Scientist: What is the target here? I have its sequence as: MATFIWQDRYSIGDATVDDQHRQVFELAEQVLGASDRDELIHLFIRFFRHIREHFHCEEALMKRLDYPGYQAHVAAHDQMLDELIHLSSEVRGDRWNRSEITRFVNDWILVHIVEVDRLLGDFLADMAASTTPSQADLRLHSH

Colleague: A hemerythrin-like domain-containing protein from Methylomonas. Domains of this family are typically bundles of helices that bind iron. The site is mostly helical surface, with a short loop at one edge.

Scientist: The binder is a nanobody, and its starting sequence is: QVQLQESGGGLVQPGGSLRLSCAASGTTNSLSIAGWYRQAPGKERELVASIIGDSVTRYAESVEGRFTISRDNVKNTLYLQMNSLKPEDTAMYYCRDRTKFSWGQGTQVTVSS

Backbone model:
Amino acid sequence: MATFIWQDRYSIGDATVDDQHRQVFELAEQVLGASDRDELIHLFIRFFRHIREHFHCEEALMKRLDYPGYQAHVAAHDQMLDELIHLSSEVRGDRWNRSEITRFVNDWILVHIVEVDRLLGDFLADMAASTTPSQADLRLHSH
Amino acid sequence: QVQLQESGGGLVQPGGSLRLSCAASGTTNSLSIAGWYRQAPGKERELVASIIGDSVTRYAESVEGRFTISRDNVKNTLYLQMNSLKPEDTAMYYCRDRTKFSWGQGTQVTVSS
């Protein structure tokens, strides 16, 4: 059902964001497996809340890092949230279909994490590699 | 609605070069998050190169150092410069706009002696 099953290689290297990504995969599977409209309504409420909080956290990380892809990435997040709001409205109004939900989850949400967020992960790894090992060890919690 | 058109494929000898283009039309902010994919016969489609904005890029290991993805924001066009081509690069190449959930139609690249 889901095009992607979580793999550790999808981690970007930030503990909070990676945990939120794993939860997105779990919620996505529940949405794709939902059997009726009432179940979908509840799952979309949870999915929207989690996705919005996750995007907020990821965008804050990108801003702290002065990530060159910040503006394009935020624009993609806004479009995904708009589509999620639209799909939620269609479910509530009983105008939804499973192929639209499947396409959105598999081809947009999960692909965003697997492929688009990978570039943020590369940026984090490059920043760590371009500093001395002692600077990487001097992060807030180590010497 | 974004419409994508790939071009620049063709037949080339091993060691040769090709430059693929993907022109976007129909909406603004096209290709600001984008990628090139390829599919060889009997294989799954794979991500070859991706770009965010003008500068954040990622390449598949099999093409790193040989391929370069770039984007012309004014022309709304995505490029893939392919150098040192090998027979295993033979595939149908597709562009995808990741902000608008769009695929192109593909352009064939054939590398053979």

Colleague: Numbers simply count along each chain, not an antibody scheme. In the starting model, the binder's Ile33, Ile52 and Val56 cover a greasy patch that includes the target's Ala72, Val116 and Leu119, plus the loop at Tyr67, Pro68 and Gly69. Charge matters too: the binder's Arg58 pairs with the target's Asp122, and its Arg98 with the target's Glu115. One caution covers all of this: the structures, and every effect on binding I mention, come from a prediction model, not from a laboratory test.

Scientist: Start with V56A, in CDR2. Is it affinity-enhancing, affinity-reducing or neutral?

Colleague: Affinity-reducing, by a large predicted margin, so the starting design stays the running best. Val56 sits against the target's Tyr67, Pro68 and Leu119, while Ala56 has no reliably modelled position. Alanine is smaller, so it probably fills that greasy spot less well.

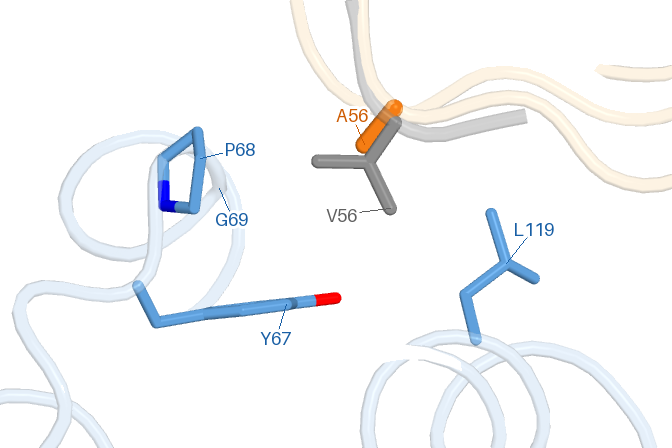
V56A with the new side chain in orange, the old in gray and the target's Tyr67, Pro68, Gly69 and Leu119 in blue, the variant laid onto the earlier design's pose. Here and below, any dashes link polar atoms that lie close in one sampled model; the discussion ignores those that don't recur across predictions.

Scientist: Next step, I51L, also in CDR2. Is that an improvement over the running best?

Colleague: No, it's predicted to be a big step backward, and the swap is not carried forward. Ile51 only grazes the target's Leu119, and the model can't settle where Leu51 goes. The two side chains are equally greasy and similar in size, so the contacts don't explain so large a drop.

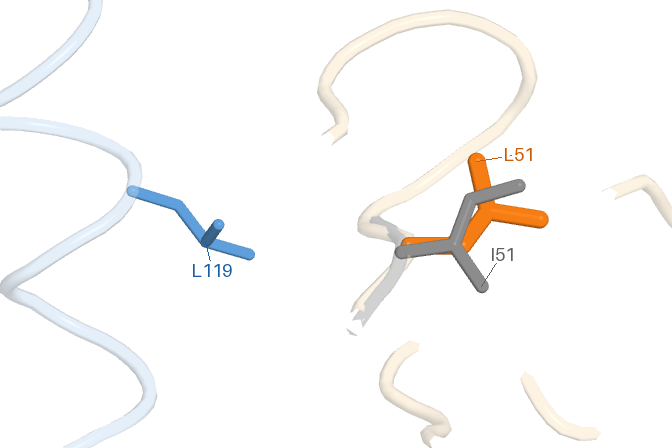
I51L beside the target's Leu119.

Scientist: Over to CDR3, then. Would you keep F101T or drop it?

Colleague: Drop it; predicted binding suffers badly. Phe101 lies against the target's Arg103 and Asp107, and Thr101 finds no dependable placement there. Threonine is small and has no aromatic ring, which may be why it can't stand in.

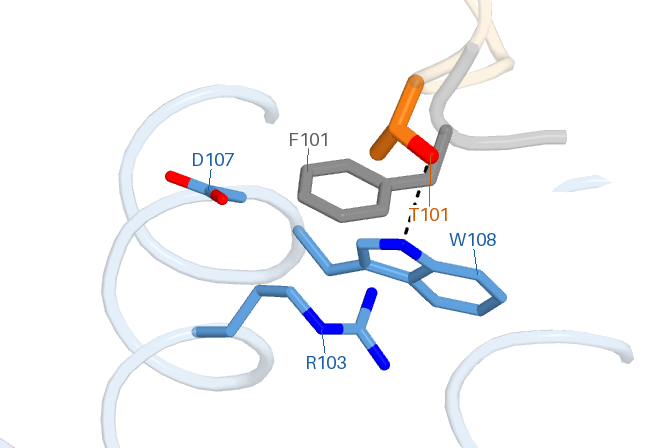
F101T near the target's Arg103, Asp107 and Trp108.

Scientist: Hypothetically, would S55R in CDR2 make this binder worse or better?

Colleague: Much worse, according to the predictions, so Ser55 stays. It has only a glancing contact with the target's Pro68, and the model is unsure of the pose with Arg55. A long, charged side chain may be hard to fit where a small serine sat.

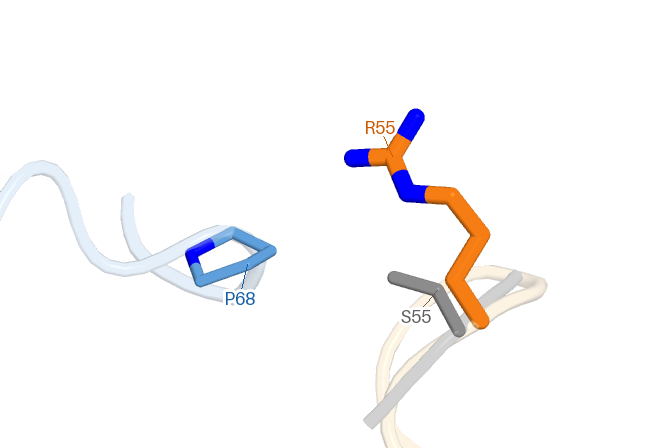
S55R near the target's Pro68, the variant laid onto the earlier design's pose.

Scientist: If you tried S32W, in CDR1, what would you anticipate?

Colleague: A steep decline in predicted binding, so the swap is dropped. Ser32 just brushes the target's Ala72. Trp32 offers far more surface, yet the model gives it no trustworthy position; its bulk is the likely problem.

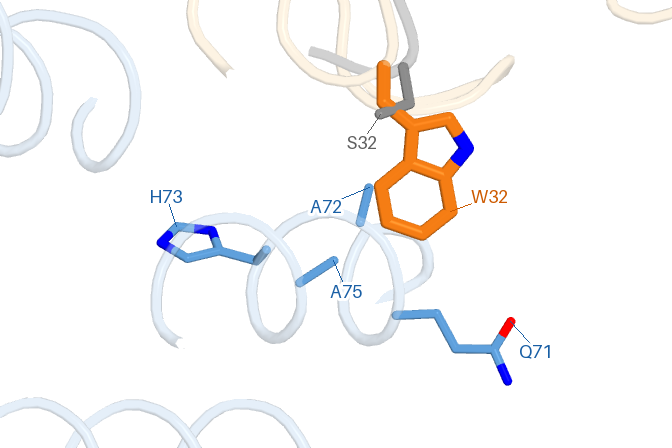
S32W near the target's Gln71, Ala72, His73 and Ala75, the variant laid onto the earlier design's pose.

Scientist: And S30G, in the same loop? Is it expected to keep, gain or lose binding?

Colleague: Likely to keep it; the prediction is about level with the running best, which stays unchanged. Neither Ser30 nor Gly30 holds a steady contact with the target, so there is little here for the swap to disturb.

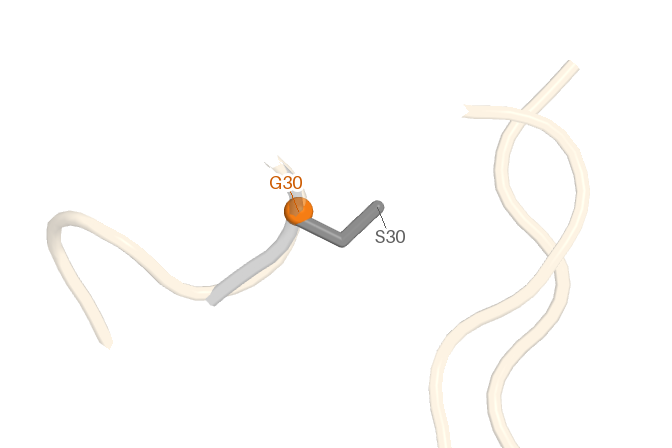
S30G, with no target residue close enough to be drawn.

Scientist: Back to position 101, with an aromatic this time. How would you classify F101W?

Colleague: Affinity-reducing, as predicted, though the drop is less severe than with threonine. Phe101 stays. Its contacts with the target's Arg103 and Asp107 are not confidently replaced by Trp101. An aromatic ring alone doesn't seem to be enough, and tryptophan's larger size may count against it.

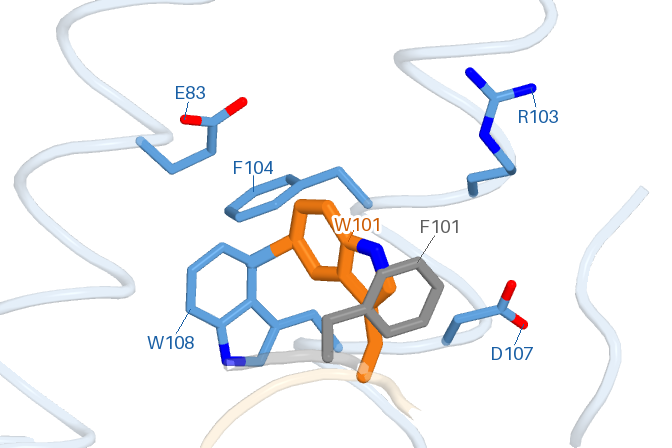
F101W near the target's Glu83, Arg103, Phe104, Asp107 and Trp108.

Scientist: What about a charge there? Is F101K an improvement over the running best?

Colleague: No, it's a long step backward in the predictions, and it goes no further. Phe101's contacts with Arg103 and Asp107 give way to a lysine the model can't place with confidence. Lysine trades a greasy ring for a flexible positive charge, and the target's Arg103 is positive too, which probably doesn't help.

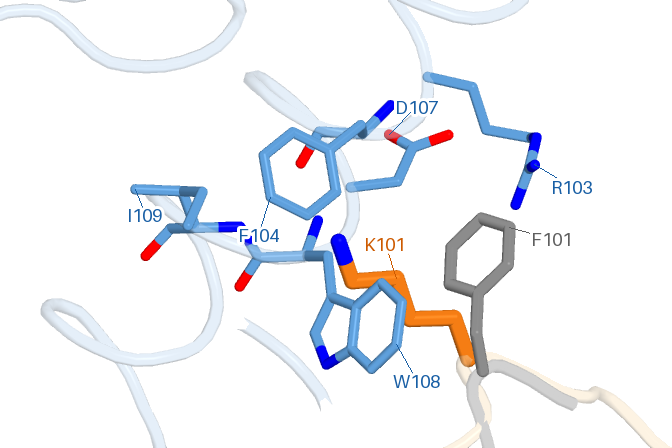
F101K near the target's Arg103, Phe104, Asp107, Trp108 and Ile109, the variant laid onto the earlier design's pose.

Scientist: Two positions earlier in CDR3 there's T99L. Keep it or drop it?

Colleague: Keep it; predicted binding improves, and Leu99 joins the running best. Thr99 makes only slight contact with the target's Gln79 and Trp108. Leu99 instead rests on Ala75 and Ala76, a greasy side chain on a greasy surface, which plausibly accounts for the gain. Elsewhere, the binder's Ile52 picks up Ala72 and His73, while Arg58 loses its packing on Leu119 and Phe101 its contact with Arg103.

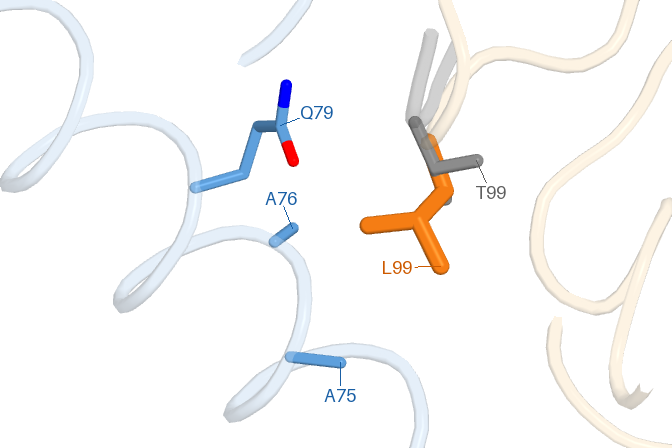
T99L near the target's Ala75, Ala76 and Gln79.

Scientist: With Leu99 in place, would R58K, in CDR2, make the binder worse or better?

Colleague: Far worse, by prediction, so Arg58 remains. It pairs with the target's Asp122 and lies along Arg118, despite the like charge. Lys58 carries the same charge but has no confident placement. Charge alone, then, doesn't appear to be sufficient.

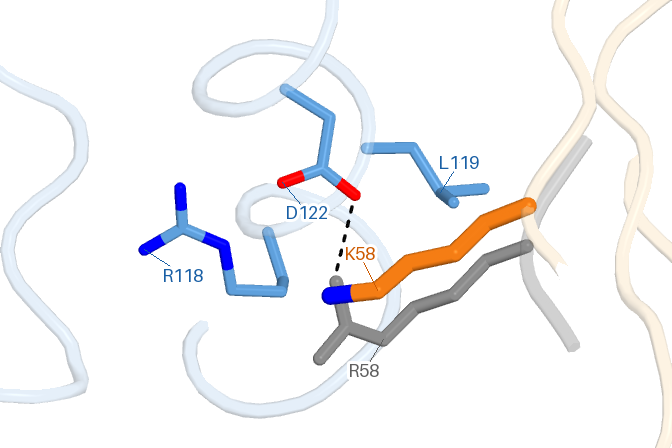
R58K near the target's Arg118, Leu119 and Asp122.

Scientist: Now R98Y, in CDR3, which removes a charge. What would you anticipate?

Colleague: A large improvement in predicted binding, and Tyr98 is carried forward. Arg98 has a salt bridge with the target's Glu115. Tyr98 gives that up but hydrogen-bonds to the same glutamate and packs on Val111, Glu115 and Val116. Tyrosine is both aromatic and polar, so it can probably serve the valines and the glutamate together. The binder's Lys100 also gains contact with Gln79.

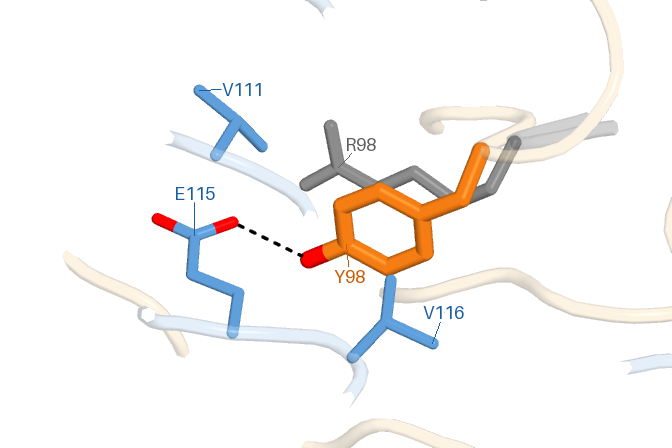
R98Y near the target's Val111, Glu115 and Val116.

Scientist: Does that alter the verdict on R58K? Does it now keep, gain or lose binding?

Colleague: Likely to lose it, and again heavily, so Arg58 stays. This time Lys58 is placed, and it keeps the salt bridge with Asp122. What disappears is the packing on Arg118 and Asp122, along with Lys100's contact with Gln79. Arginine's broader head group may cover this spot better than lysine's single amine.

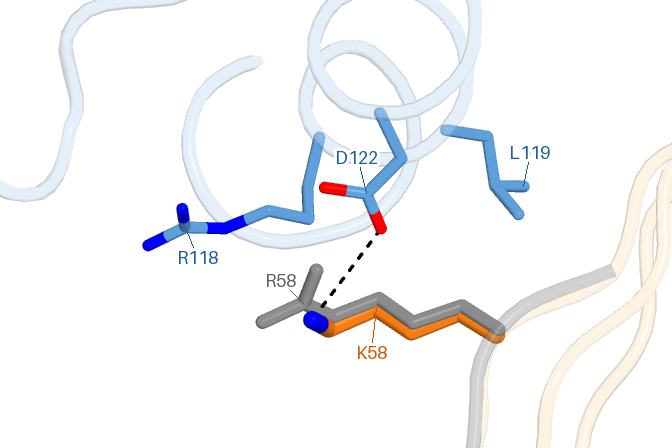
R58K, made with Tyr98 present, near the target's Arg118, Leu119 and Asp122.

Scientist: Back at position 98, how would you classify Y98P?

Colleague: Strongly affinity-reducing, the model predicts, so Tyr98 stays. Pro98 still touches Glu115 and Val116 but loses Val111 and the hydrogen bond. Proline's side chain has no polar group to replace that bond. The whole pose shifts as well, with Ile33 giving up Ala72 and Val116 for Gly69, so the loss can't be pinned on one contact.

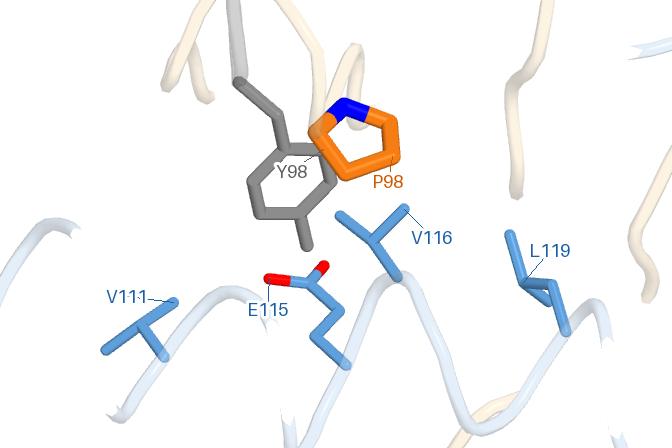
Y98P near the target's Val111, Glu115, Val116 and Leu119.

Scientist: In CDR2 there's S50I. Is it an improvement over the running best?

Colleague: Yes, a predicted improvement, and Ile50 is carried forward. Ser50 packs only on the target's Leu119; Ile50 reaches Glu115 and Val116 too. A larger, greasier side chain suits that patch, which is the probable reason. The binder's Leu47 also gains contact with Glu115, although Lys100 loses Gln79.

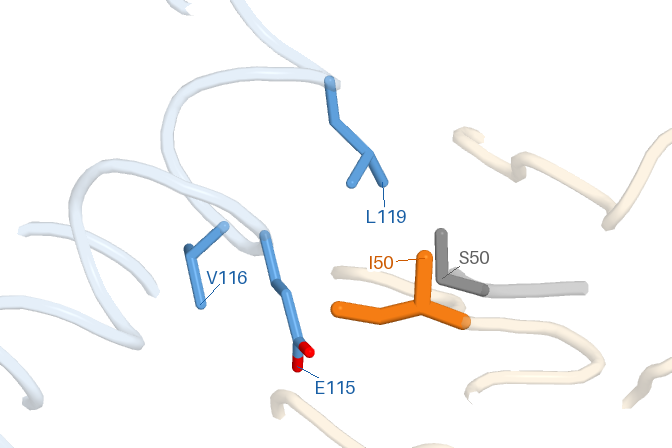
S50I near the target's Glu115, Val116 and Leu119.

Scientist: Position 99 again: L99I. Would you keep it or drop it?

Colleague: Either way; predicted binding hardly shifts, so the running best keeps Leu99. Ile99 still packs on Ala75 and Ala76 and adds Gln79, but Ile50 lets go of Glu115, and Ile52 of Ala72 and His73. Both side chains are greasy and alike in size, which fits the near tie.

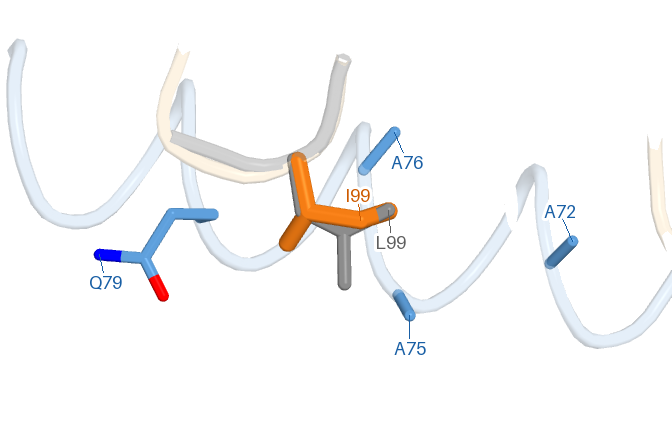
L99I near the target's Ala72, Ala75, Ala76 and Gln79.

Scientist: And R58D, which reverses the charge in CDR2? Worse or better, hypothetically?

Colleague: Worse, the predictions say, though not as drastically as with lysine; Arg58 stays. Asp58 swaps partners, forming a salt bridge with the target's Arg118 while sitting near the like-charged Asp122. That repulsion may offset the new pairing. Ile52 also loses Ala72 and His73 but gains Val116, and Phe101 loses Val111, while Tyr98 gains a backbone hydrogen bond to Trp108.

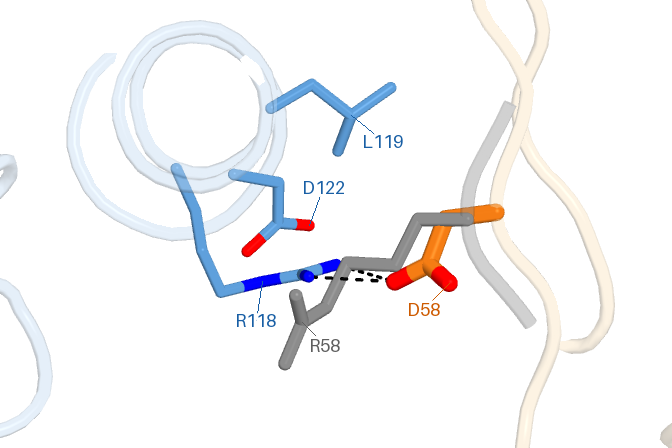
R58D near the target's Arg118, Leu119 and Asp122.

Scientist: So where does the running best end up?

Colleague: The overall best is the starting design plus T99L/R98Y/S50I. It is predicted to bind far better than the start, and its interface is modelled with confidence. The full sequence is: QVQLQESGGGLVQPGGSLRLSCAASGTTNSLSIAGWYRQAPGKERELVAIIIGDSVTRYAESVEGRFTISRDNVKNTLYLQMNSLKPEDTAMYYCRDYLKFSWGQGTQVTVSS

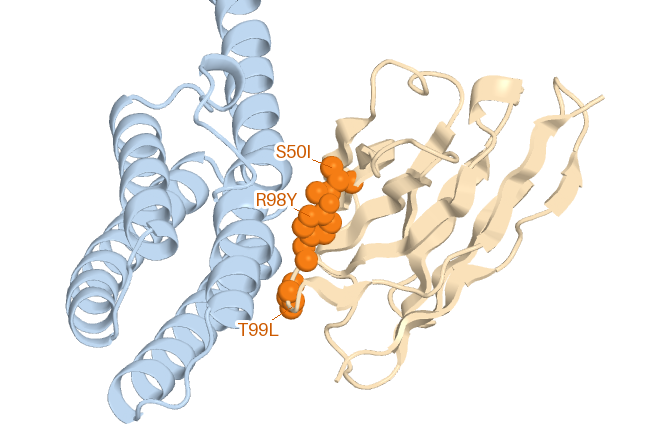
The whole final complex, with the target in pale blue, the binder in pale orange and the side chains that differ from the start as orange spheres.

Scientist: What does this target want from a binder, then?

Colleague: The predictions favor a greasy core with a few well-placed polar contacts. Position 50 does better with isoleucine than serine, against Val116 and Leu119. Position 99 wants a greasy side chain over Ala75 and Ala76, and leucine and isoleucine serve about equally. At 98, tyrosine is favored over both arginine and proline, since it packs on the valines and still bonds to Glu115. Keep arginine at 58, between Arg118 and Asp122: lysine and aspartate each retain or form a salt bridge in the model, yet both lose ground. Keep phenylalanine at 101, where threonine, lysine and even tryptophan fall short, and valine at 56, where alanine does.

As for what to avoid, the bulky replacements at 32 and 55 both look costly, though only one was examined at each. Isoleucine at 51 is also best left alone, for reasons the contacts don't reveal. Position 30 seems indifferent to glycine. Whether any of these designs really binds is still unknown.